Client: The target is the J domain of the chaperone DnaJ from Leptospira borgpetersenii serovar Hardjo-bovis.

Target sequence: SYYDILGVSKSANDEEIKSAYRKLAIKYHPDKNKGNKESEEKFKEATEAYEILRDPKKRQAYDQFG

Starting minibinder: SEEEEEEADELEALLSEEDRRELDDLLDIFEENIRELKAQGLSEREVRKILRGQAEILKRLGSPPVAKVFRKRGKEAIKRIFGDEEEAQ

Consultant: All structures and binding outcomes here are computational predictions, not laboratory measurements.

Client: The first variant changes binder Ile57 to Thr and Arg60 to Glu, both in helix 3. Ile57 only grazes target Ala25 and His29, and Arg60 has no lasting target contact. Is the pair worth keeping?

Consultant: Yes, predicted binding improves, and this becomes the parent sequence, the one on which further replacements are made. Thr57 rests against target His29 and hydrogen bonds to it, while Glu60 stays out of contact. The smaller threonine may fit better beside the histidine, though the two replacements' effects cannot be separated.

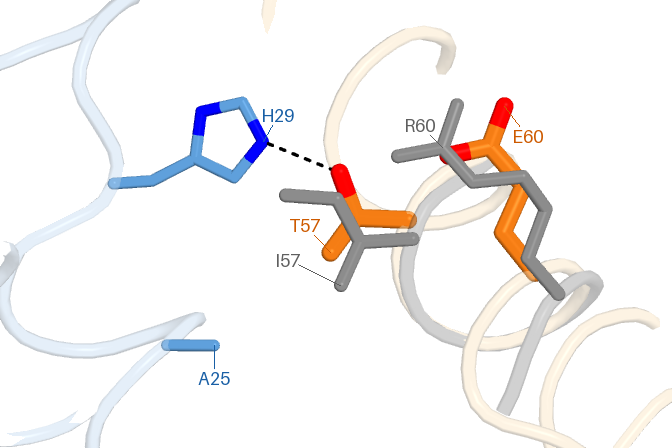
Binder Ile57 to Thr and Arg60 to Glu with target Ala25 and His29, showing old side chains in gray, new ones in orange and target residues in blue. Only one of the repeated predictions is pictured each time, with dashes for its possible hydrogen bonds; the text goes by what most predictions agree on, which may be fewer bonds.

Client: In binder helix 2, Glu18 has no stable target partner, and Glu36 forms a salt bridge with target Lys32. Do Glu18 to Asp and Glu36 to Asp make a weaker binder?

Consultant: Not weaker, just about equivalent in the prediction, so the parent sequence stays. Asp18 finds no partner either, and the shorter Asp36 hardly reaches Lys32. That salt bridge seems to contribute little.

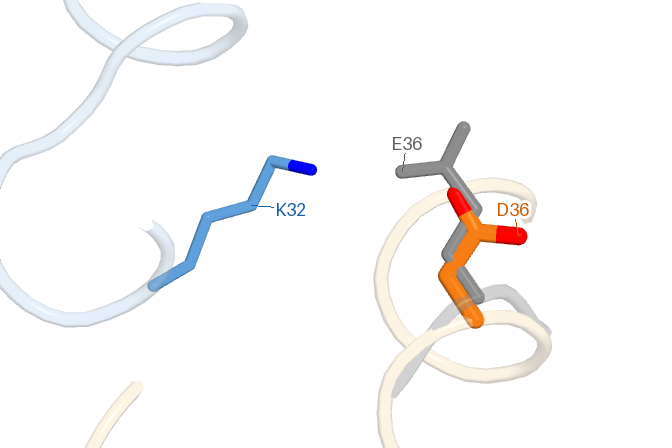
Binder Glu36 to Asp beside target Lys32.

Client: Binder Gln54 lies against target Ile26 and His29, and Thr57 hydrogen bonds to that histidine. With Gln54 to Phe and Thr57 to Ile, does the variant bind more tightly than the parent sequence?

Consultant: No, it is predicted to bind far less tightly and is dropped. No reliable bound arrangement emerges, so there are no new contacts to read. A rigid aromatic ring and a larger residue at 57 may crowd the area around target His29, but neither can be blamed alone.

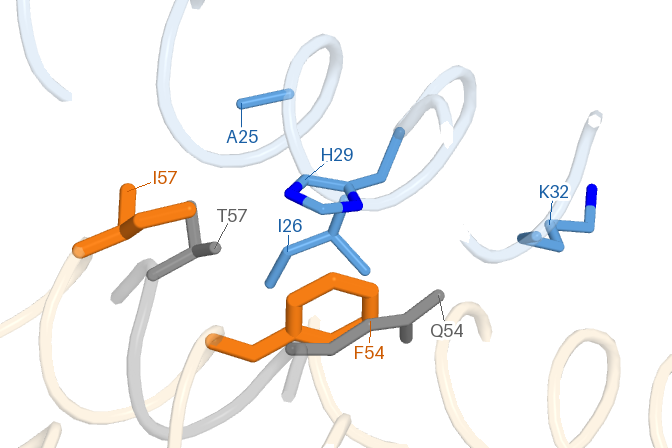
Binder Gln54 to Phe and Thr57 to Ile with target Ala25, Ile26, His29 and Lys32.

Client: Gly53, in binder helix 3, just brushes target His29 and Asp31. How does binding shift, if at all, with Gly53 to Ser?

Consultant: Predicted binding shifts upward, and Ser53 joins the parent sequence. It sits against target Asp31 and hydrogen bonds to it. The likely gain is a short hydroxyl donor for an acidic neighbour, where glycine offers no side chain. Replacing glycine may also steady the helix.

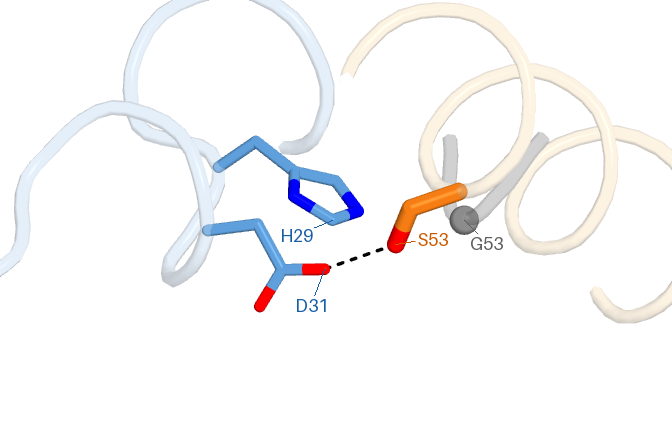
Binder Gly53 to Ser near target His29 and Asp31.

Client: Would Thr57 to Tyr be worth adopting in the binder? The threonine both touches and hydrogen bonds to target His29.

Consultant: No, computed binding declines sharply, and Thr57 stays. The variant cannot be placed on the target with any certainty. Tyrosine also carries a hydroxyl, but at the end of a large ring that probably has no room here.

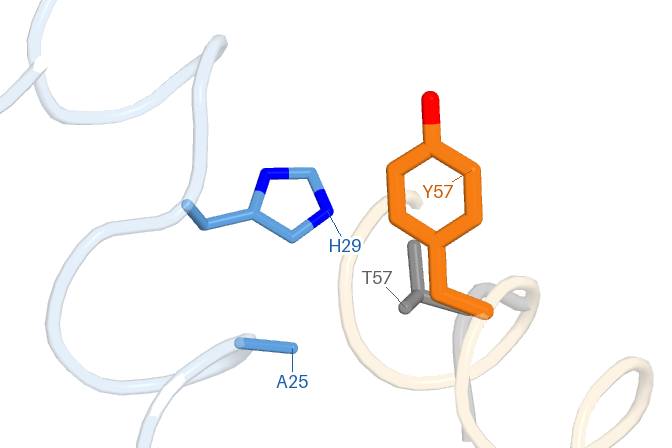
Binder Thr57 to Tyr, overlaid on the parent's pose, with target Ala25 and His29.

Client: Binder Glu18 has only a glancing contact with target Glu15, as does Phe70, in binder helix 4, with target Ile26. Could you tell me if Glu18 to Trp with Phe70 to Tyr weakens binding?

Consultant: Yes, this is a weaker binder in the model, and neither replacement is kept. Trp18 lies against target Glu15 and Ser19, while Tyr70 remains at the fringe of Ile26. The binder shifts, and its Ser63 loses contact with target Arg22. The bulky tryptophan may gain its contacts at the expense of the overall fit, though this pair does not isolate it.

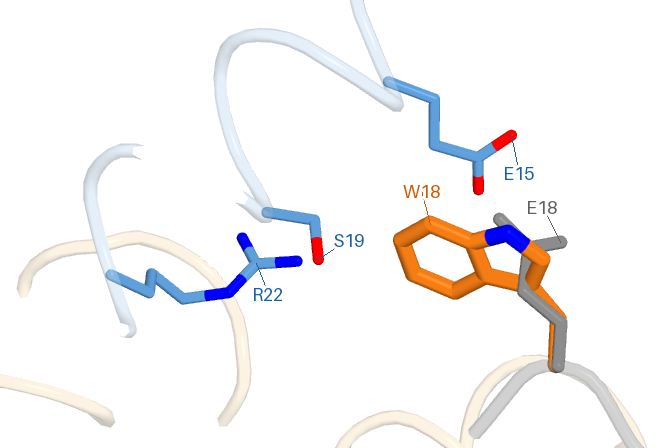
Binder Glu18 to Trp with target Glu15, Ser19 and Arg22.

Client: Ser63, in a binder loop, leans on target Arg22 and hydrogen bonds to it. Does the Ser63 to Ala variant bind more tightly?

Consultant: Yes, more tightly by prediction, so Ala63 is carried forward. It keeps the contact with Arg22 without the hydrogen bond. A hydroxyl must shed water to bond at an interface, and here that exchange may not pay, making a plain methyl group the better neighbour.

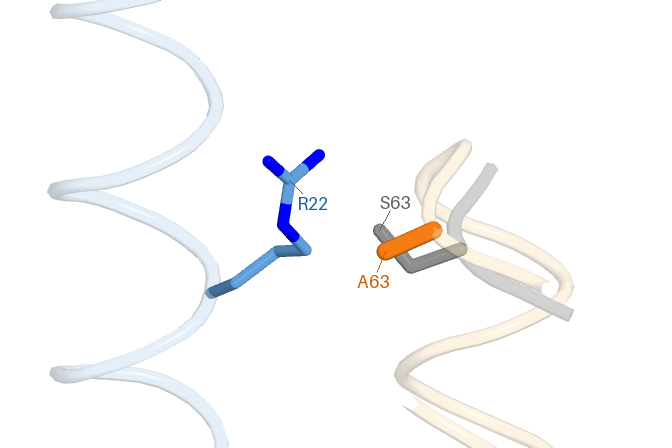
Binder Ser63 to Ala beside target Arg22.

Client: Leu26, in binder helix 2, packs against target Lys23 and Ile26, and binder Ser53 hydrogen bonds to target Asp31. How does binding shift with Leu26 to Trp and Ser53 to Gln?

Consultant: Its predicted strength hardly shifts, and the parent sequence stands. The binder docks differently, however: Trp26 meets target Tyr21, Thr47, Tyr50 and Glu51, and Gln53 meets target Pro30. The larger side chains may suit another surface, so this does not show that the original site tolerates them.

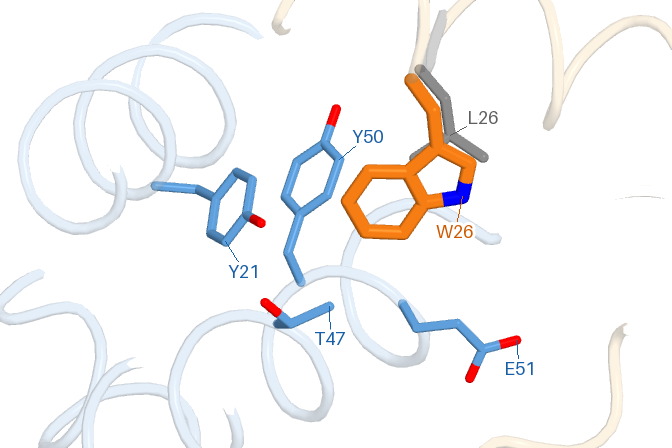
Binder Leu26 to Trp, with the parent overlaid on the new pose, near target Tyr21, Thr47, Tyr50 and Glu51.

Client: Is binder Phe70 to Tyr worth keeping by itself? The phenylalanine only skims target Ile26.

Consultant: Not especially; modelled binding barely changes, and Phe70 stays. Tyr70 skims Ile26 too. Elsewhere, binder Ile50 gains contact with target Lys32, and binder Asn33 loses its hydrogen bond to the target Ile26 backbone. The extra hydroxyl seems to matter little, which points to Trp18 as the likelier problem in the earlier pair.

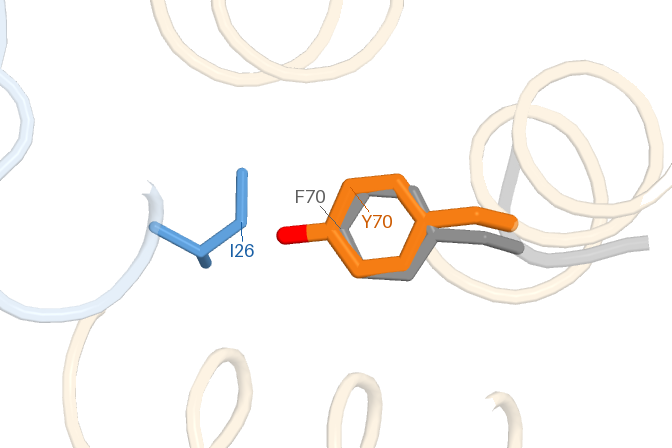
Binder Phe70 to Tyr near target Ile26.

Client: In binder helix 2, Asp25 forms a salt bridge with target Lys23, and Leu37 rests on target Lys32. Do Asp25 to Glu and Leu37 to Ile give a weaker binder?

Consultant: Yes, a weaker one is predicted, so both are set aside. Each new residue keeps its predecessor's contacts, and binder Asn33 even adds a hydrogen bond to Lys32. The contacts do not explain the decline.

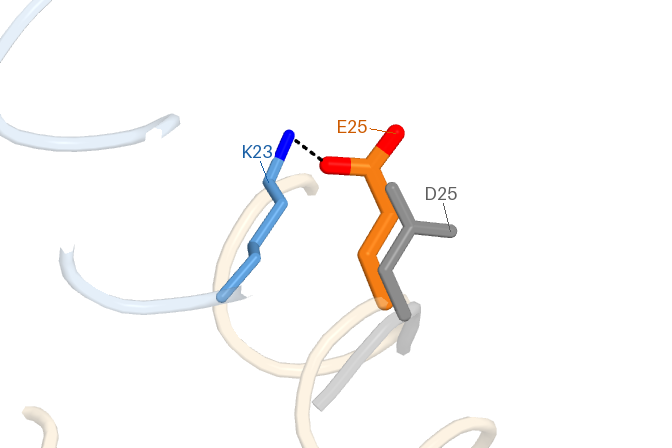
Binder Asp25 to Glu beside target Lys23.

Client: Asn33, also in binder helix 2, hydrogen bonds to the backbone of target Ile26 and touches target Lys32. Does Asn33 to Thr tighten binding?

Consultant: No, expected binding is far weaker, and Asn33 is retained. The variant has no dependable docked position. Threonine is shorter and branches next to the backbone, so it probably cannot reach where the asparagine amide does, and it may suit the helix less well.

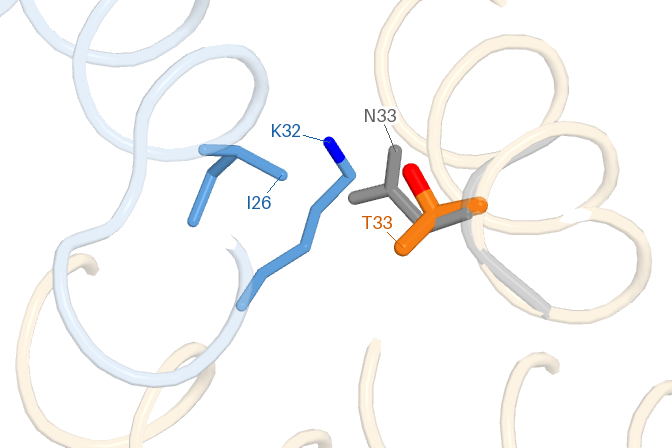
Binder Asn33 to Thr, overlaid on the parent's pose, with target Ile26 and Lys32.

Client: Which way does binding move with binder Thr57 to Val, given the threonine's contact and hydrogen bond with target His29?

Consultant: It doesn't move appreciably in the prediction, so Thr57 remains. Val57 only grazes target Ala25, while binder Asn33 gains a hydrogen bond to target Lys32 and binder Gln54 gains one to the target Ile26 backbone. Those may compensate. Since valine is about threonine's size, compactness may also matter more here than the hydroxyl.

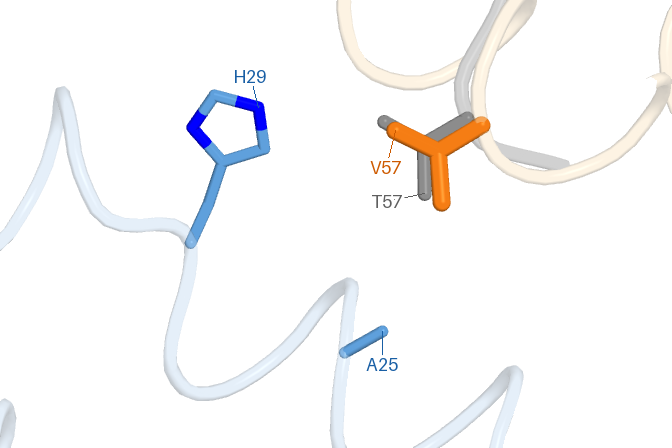
Binder Thr57 to Val with target Ala25 and His29.

Client: Leu61, in binder helix 3, sits against target Tyr21 and Arg22, with a backbone hydrogen bond to the arginine. Binder Asn33 engages target Ile26 and Lys32. Would Asn33 to Thr with Leu61 to Ile be worth adopting?

Consultant: No, predicted binding falls steeply, and the variant is discarded. Ile61 still meets Tyr21 and Arg22 but lacks the hydrogen bond, and Thr33 scarcely reaches target Ile26 and Lys27. The binder shifts, separating its Glu22 from target Ser19, its Leu26 from target Ile26 and its Glu36 from target Lys32. Thr33 alone is very damaging and could account for the fall, leaving the effect of Ile61 uncertain.

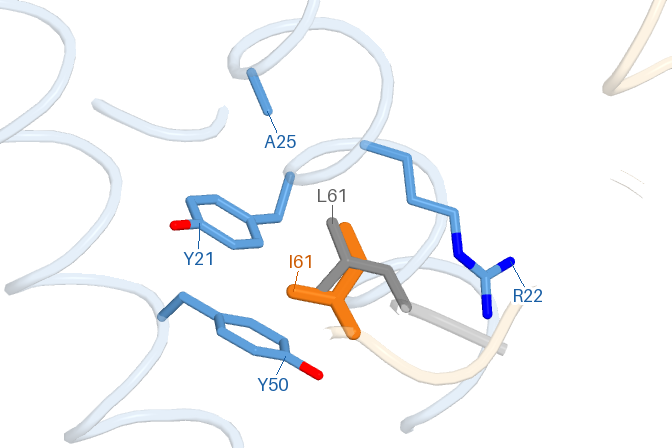
Binder Leu61 to Ile with target Tyr21, Arg22, Ala25 and Tyr50.

Client: Neither binder Phe30, in helix 2, nor Glu85, in a loop, holds a consistent contact with the target. I wonder whether Phe30 to Leu with Glu85 to Pro makes the binder weaker.

Consultant: Not weaker; it is predicted to be stronger, in fact, and both enter the parent sequence. Neither new residue engages the target, although binder Ile50 now settles against target Asp31. An indirect effect on the binder's own packing or loop flexibility is possible, but the contacts do not say which replacement helps.

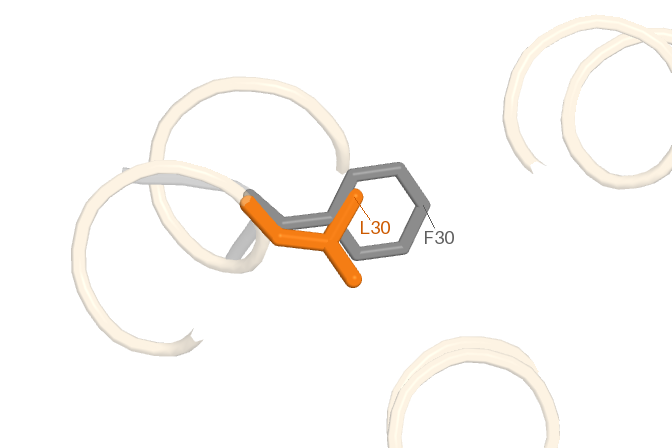
Binder Phe30 to Leu, with no target residue close enough to be drawn.

Client: Glu22, in binder helix 2, forms a salt bridge with target Arg22, hydrogen bonds to target Ser19 and lies against that serine and target Lys23. Does the Glu22 to Arg variant bind more tightly?

Consultant: No, about as tightly in the model, and Glu22 is kept. The binder takes a different position, with its new arginine forming a salt bridge to target Glu51. Reversing the charge probably disfavors the original, positively charged patch while making an acidic partner available elsewhere.

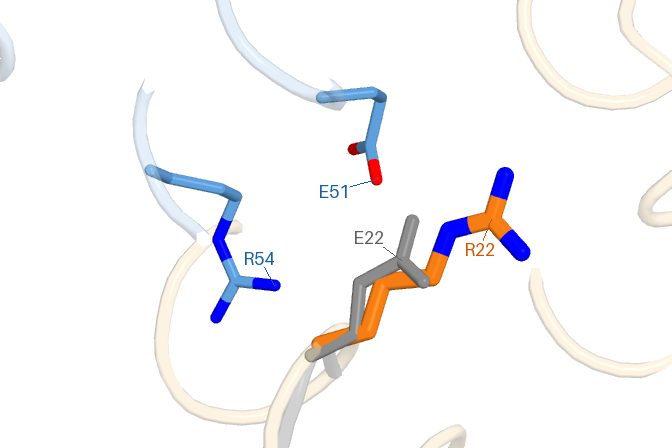
Binder Glu22 to Arg, with the parent overlaid on the new pose, near target Glu51 and Arg54.

Client: Binder Gln54 rests on target Ile26 and His29. Could you tell me how binding shifts with Gln54 to Met?

Consultant: Computed binding shifts upward, and Met54 goes into the parent sequence. It keeps both contacts and also reaches target Lys32. A flexible, nonpolar chain plausibly molds to the isoleucine, the histidine ring and the lysine's hydrocarbon stem, in a way the rigid phenylalanine may not.

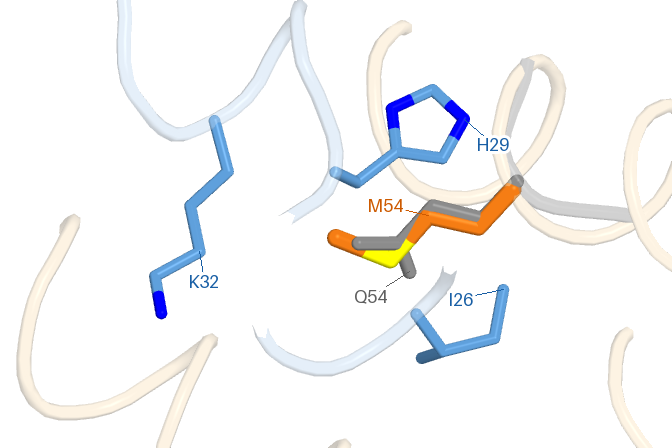
Binder Gln54 to Met with target Ile26, His29 and Lys32.

Client: Binder Asp25 touches target Lys23 and pairs with its charge. If Asp25 to Glu is made alone, is it worth keeping?

Consultant: Not especially; predicted binding is much the same, so Asp25 stays. Glu25 preserves the contact and salt bridge, and binder Ile50 picks up target Lys32. Either acid seems to serve. That casts suspicion on Ile37 in the earlier pair, although the parent sequence has changed since.

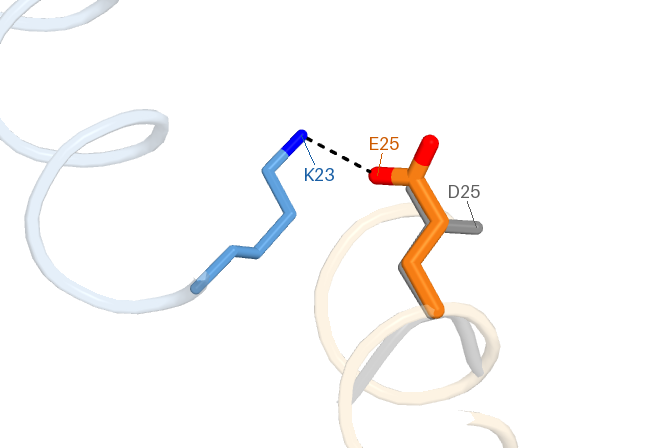
Binder Asp25 to Glu next to target Lys23.

Client: Ile50, in binder helix 3, lies against target Asp31. Does Ile50 to Gln weaken the binder?

Consultant: No, the two are roughly equivalent by prediction, and Ile50 remains. Gln50 lies against the same aspartate, suggesting that this position accepts polar and nonpolar side chains alike.

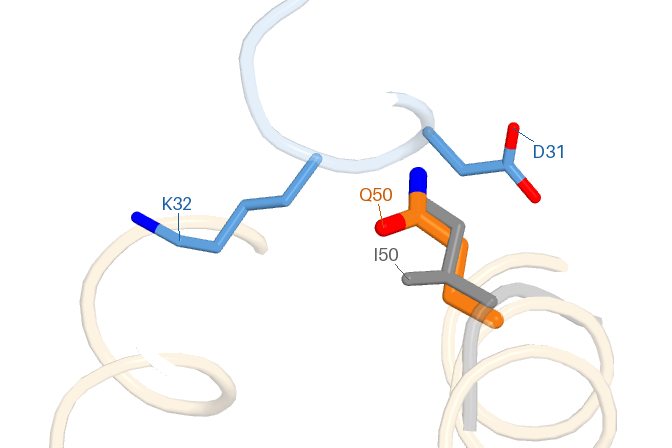
Binder Ile50 to Gln with target Asp31 and Lys32.

Client: Leu58, in the same binder helix, nestles against target Arg22 and Ile26. Does the Leu58 to Ala variant bind more tightly than the parent sequence?

Consultant: No, less tightly according to the prediction, so Leu58 stays. Ala58 hardly reaches either residue. Binder Thr57 gains contact with target Ile26, while binder Glu22 loses its packing with target Ser19 and its proximity to the like-charged target Glu15. Trimming the leucine probably leaves a gap in the hydrophobic contact.

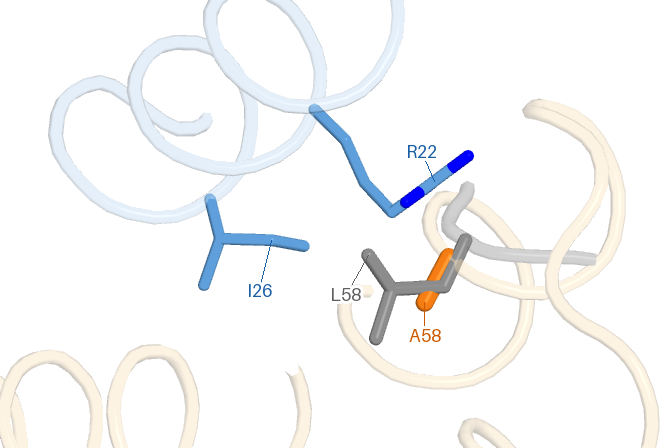
Binder Leu58 to Ala with target Arg22 and Ile26.

Client: Which design is best overall?

Consultant: The one carrying Phe30 to Leu, Gly53 to Ser, Gln54 to Met, Ile57 to Thr, Arg60 to Glu, Ser63 to Ala and Glu85 to Pro. It is predicted to bind far better than the starting design, with a confidently modelled interface.

Final sequence: SEEEEEEADELEALLSEEDRRELDDLLDILEENIRELKAQGLSEREVRKILRSMAETLKELGAPPVAKVFRKRGKEAIKRIFGDPEEAQ

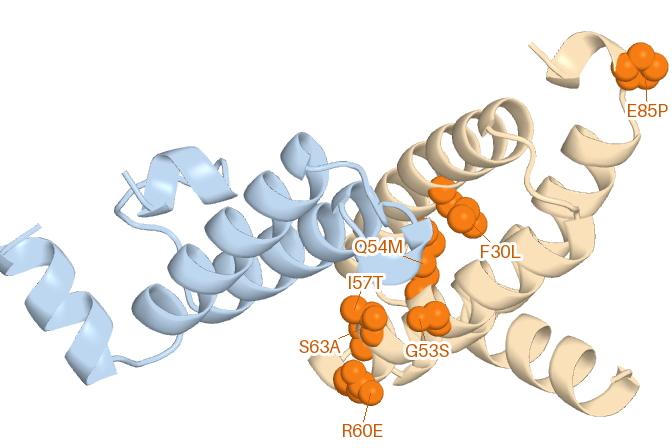
The whole final complex, with the target in pale blue, the binder in pale orange and side chains that differ from the start as orange spheres.

Client: What does this target want from a binder?

Consultant: The predictions favor two helices that surround target Ile26 with nonpolar side chains: binder Leu26, Ile29, Met54 and Leu58. Flexible methionine improves on glutamine at 54, and position 58 does better with leucine's bulk than with alanine. Alongside them, binder Leu61 covers target Tyr21 and Arg22, and binder position 63 prefers alanine to serine against that arginine.

Around this core, they favor polar groups with the appropriate reach: binder Asn33 for the target Ile26 backbone and Lys32, and binder Ser53 for target Asp31. Binder position 57 suits a compact residue, threonine or valine. Acids at binder positions 22 and 25 complement target Arg22 and Lys23, with either length accepted at 25. Binder positions 36, 50 and 70 tolerate the replacements tried.

The predictions argue most strongly against threonine at binder position 33, tyrosine at 57, and phenylalanine at 54 combined with isoleucine at 57. Tryptophan at 18 and isoleucine at 37 are suspect on less direct evidence. Arginine at 22, or tryptophan at 26 with glutamine at 53, changes how the binder docks without any predicted gain.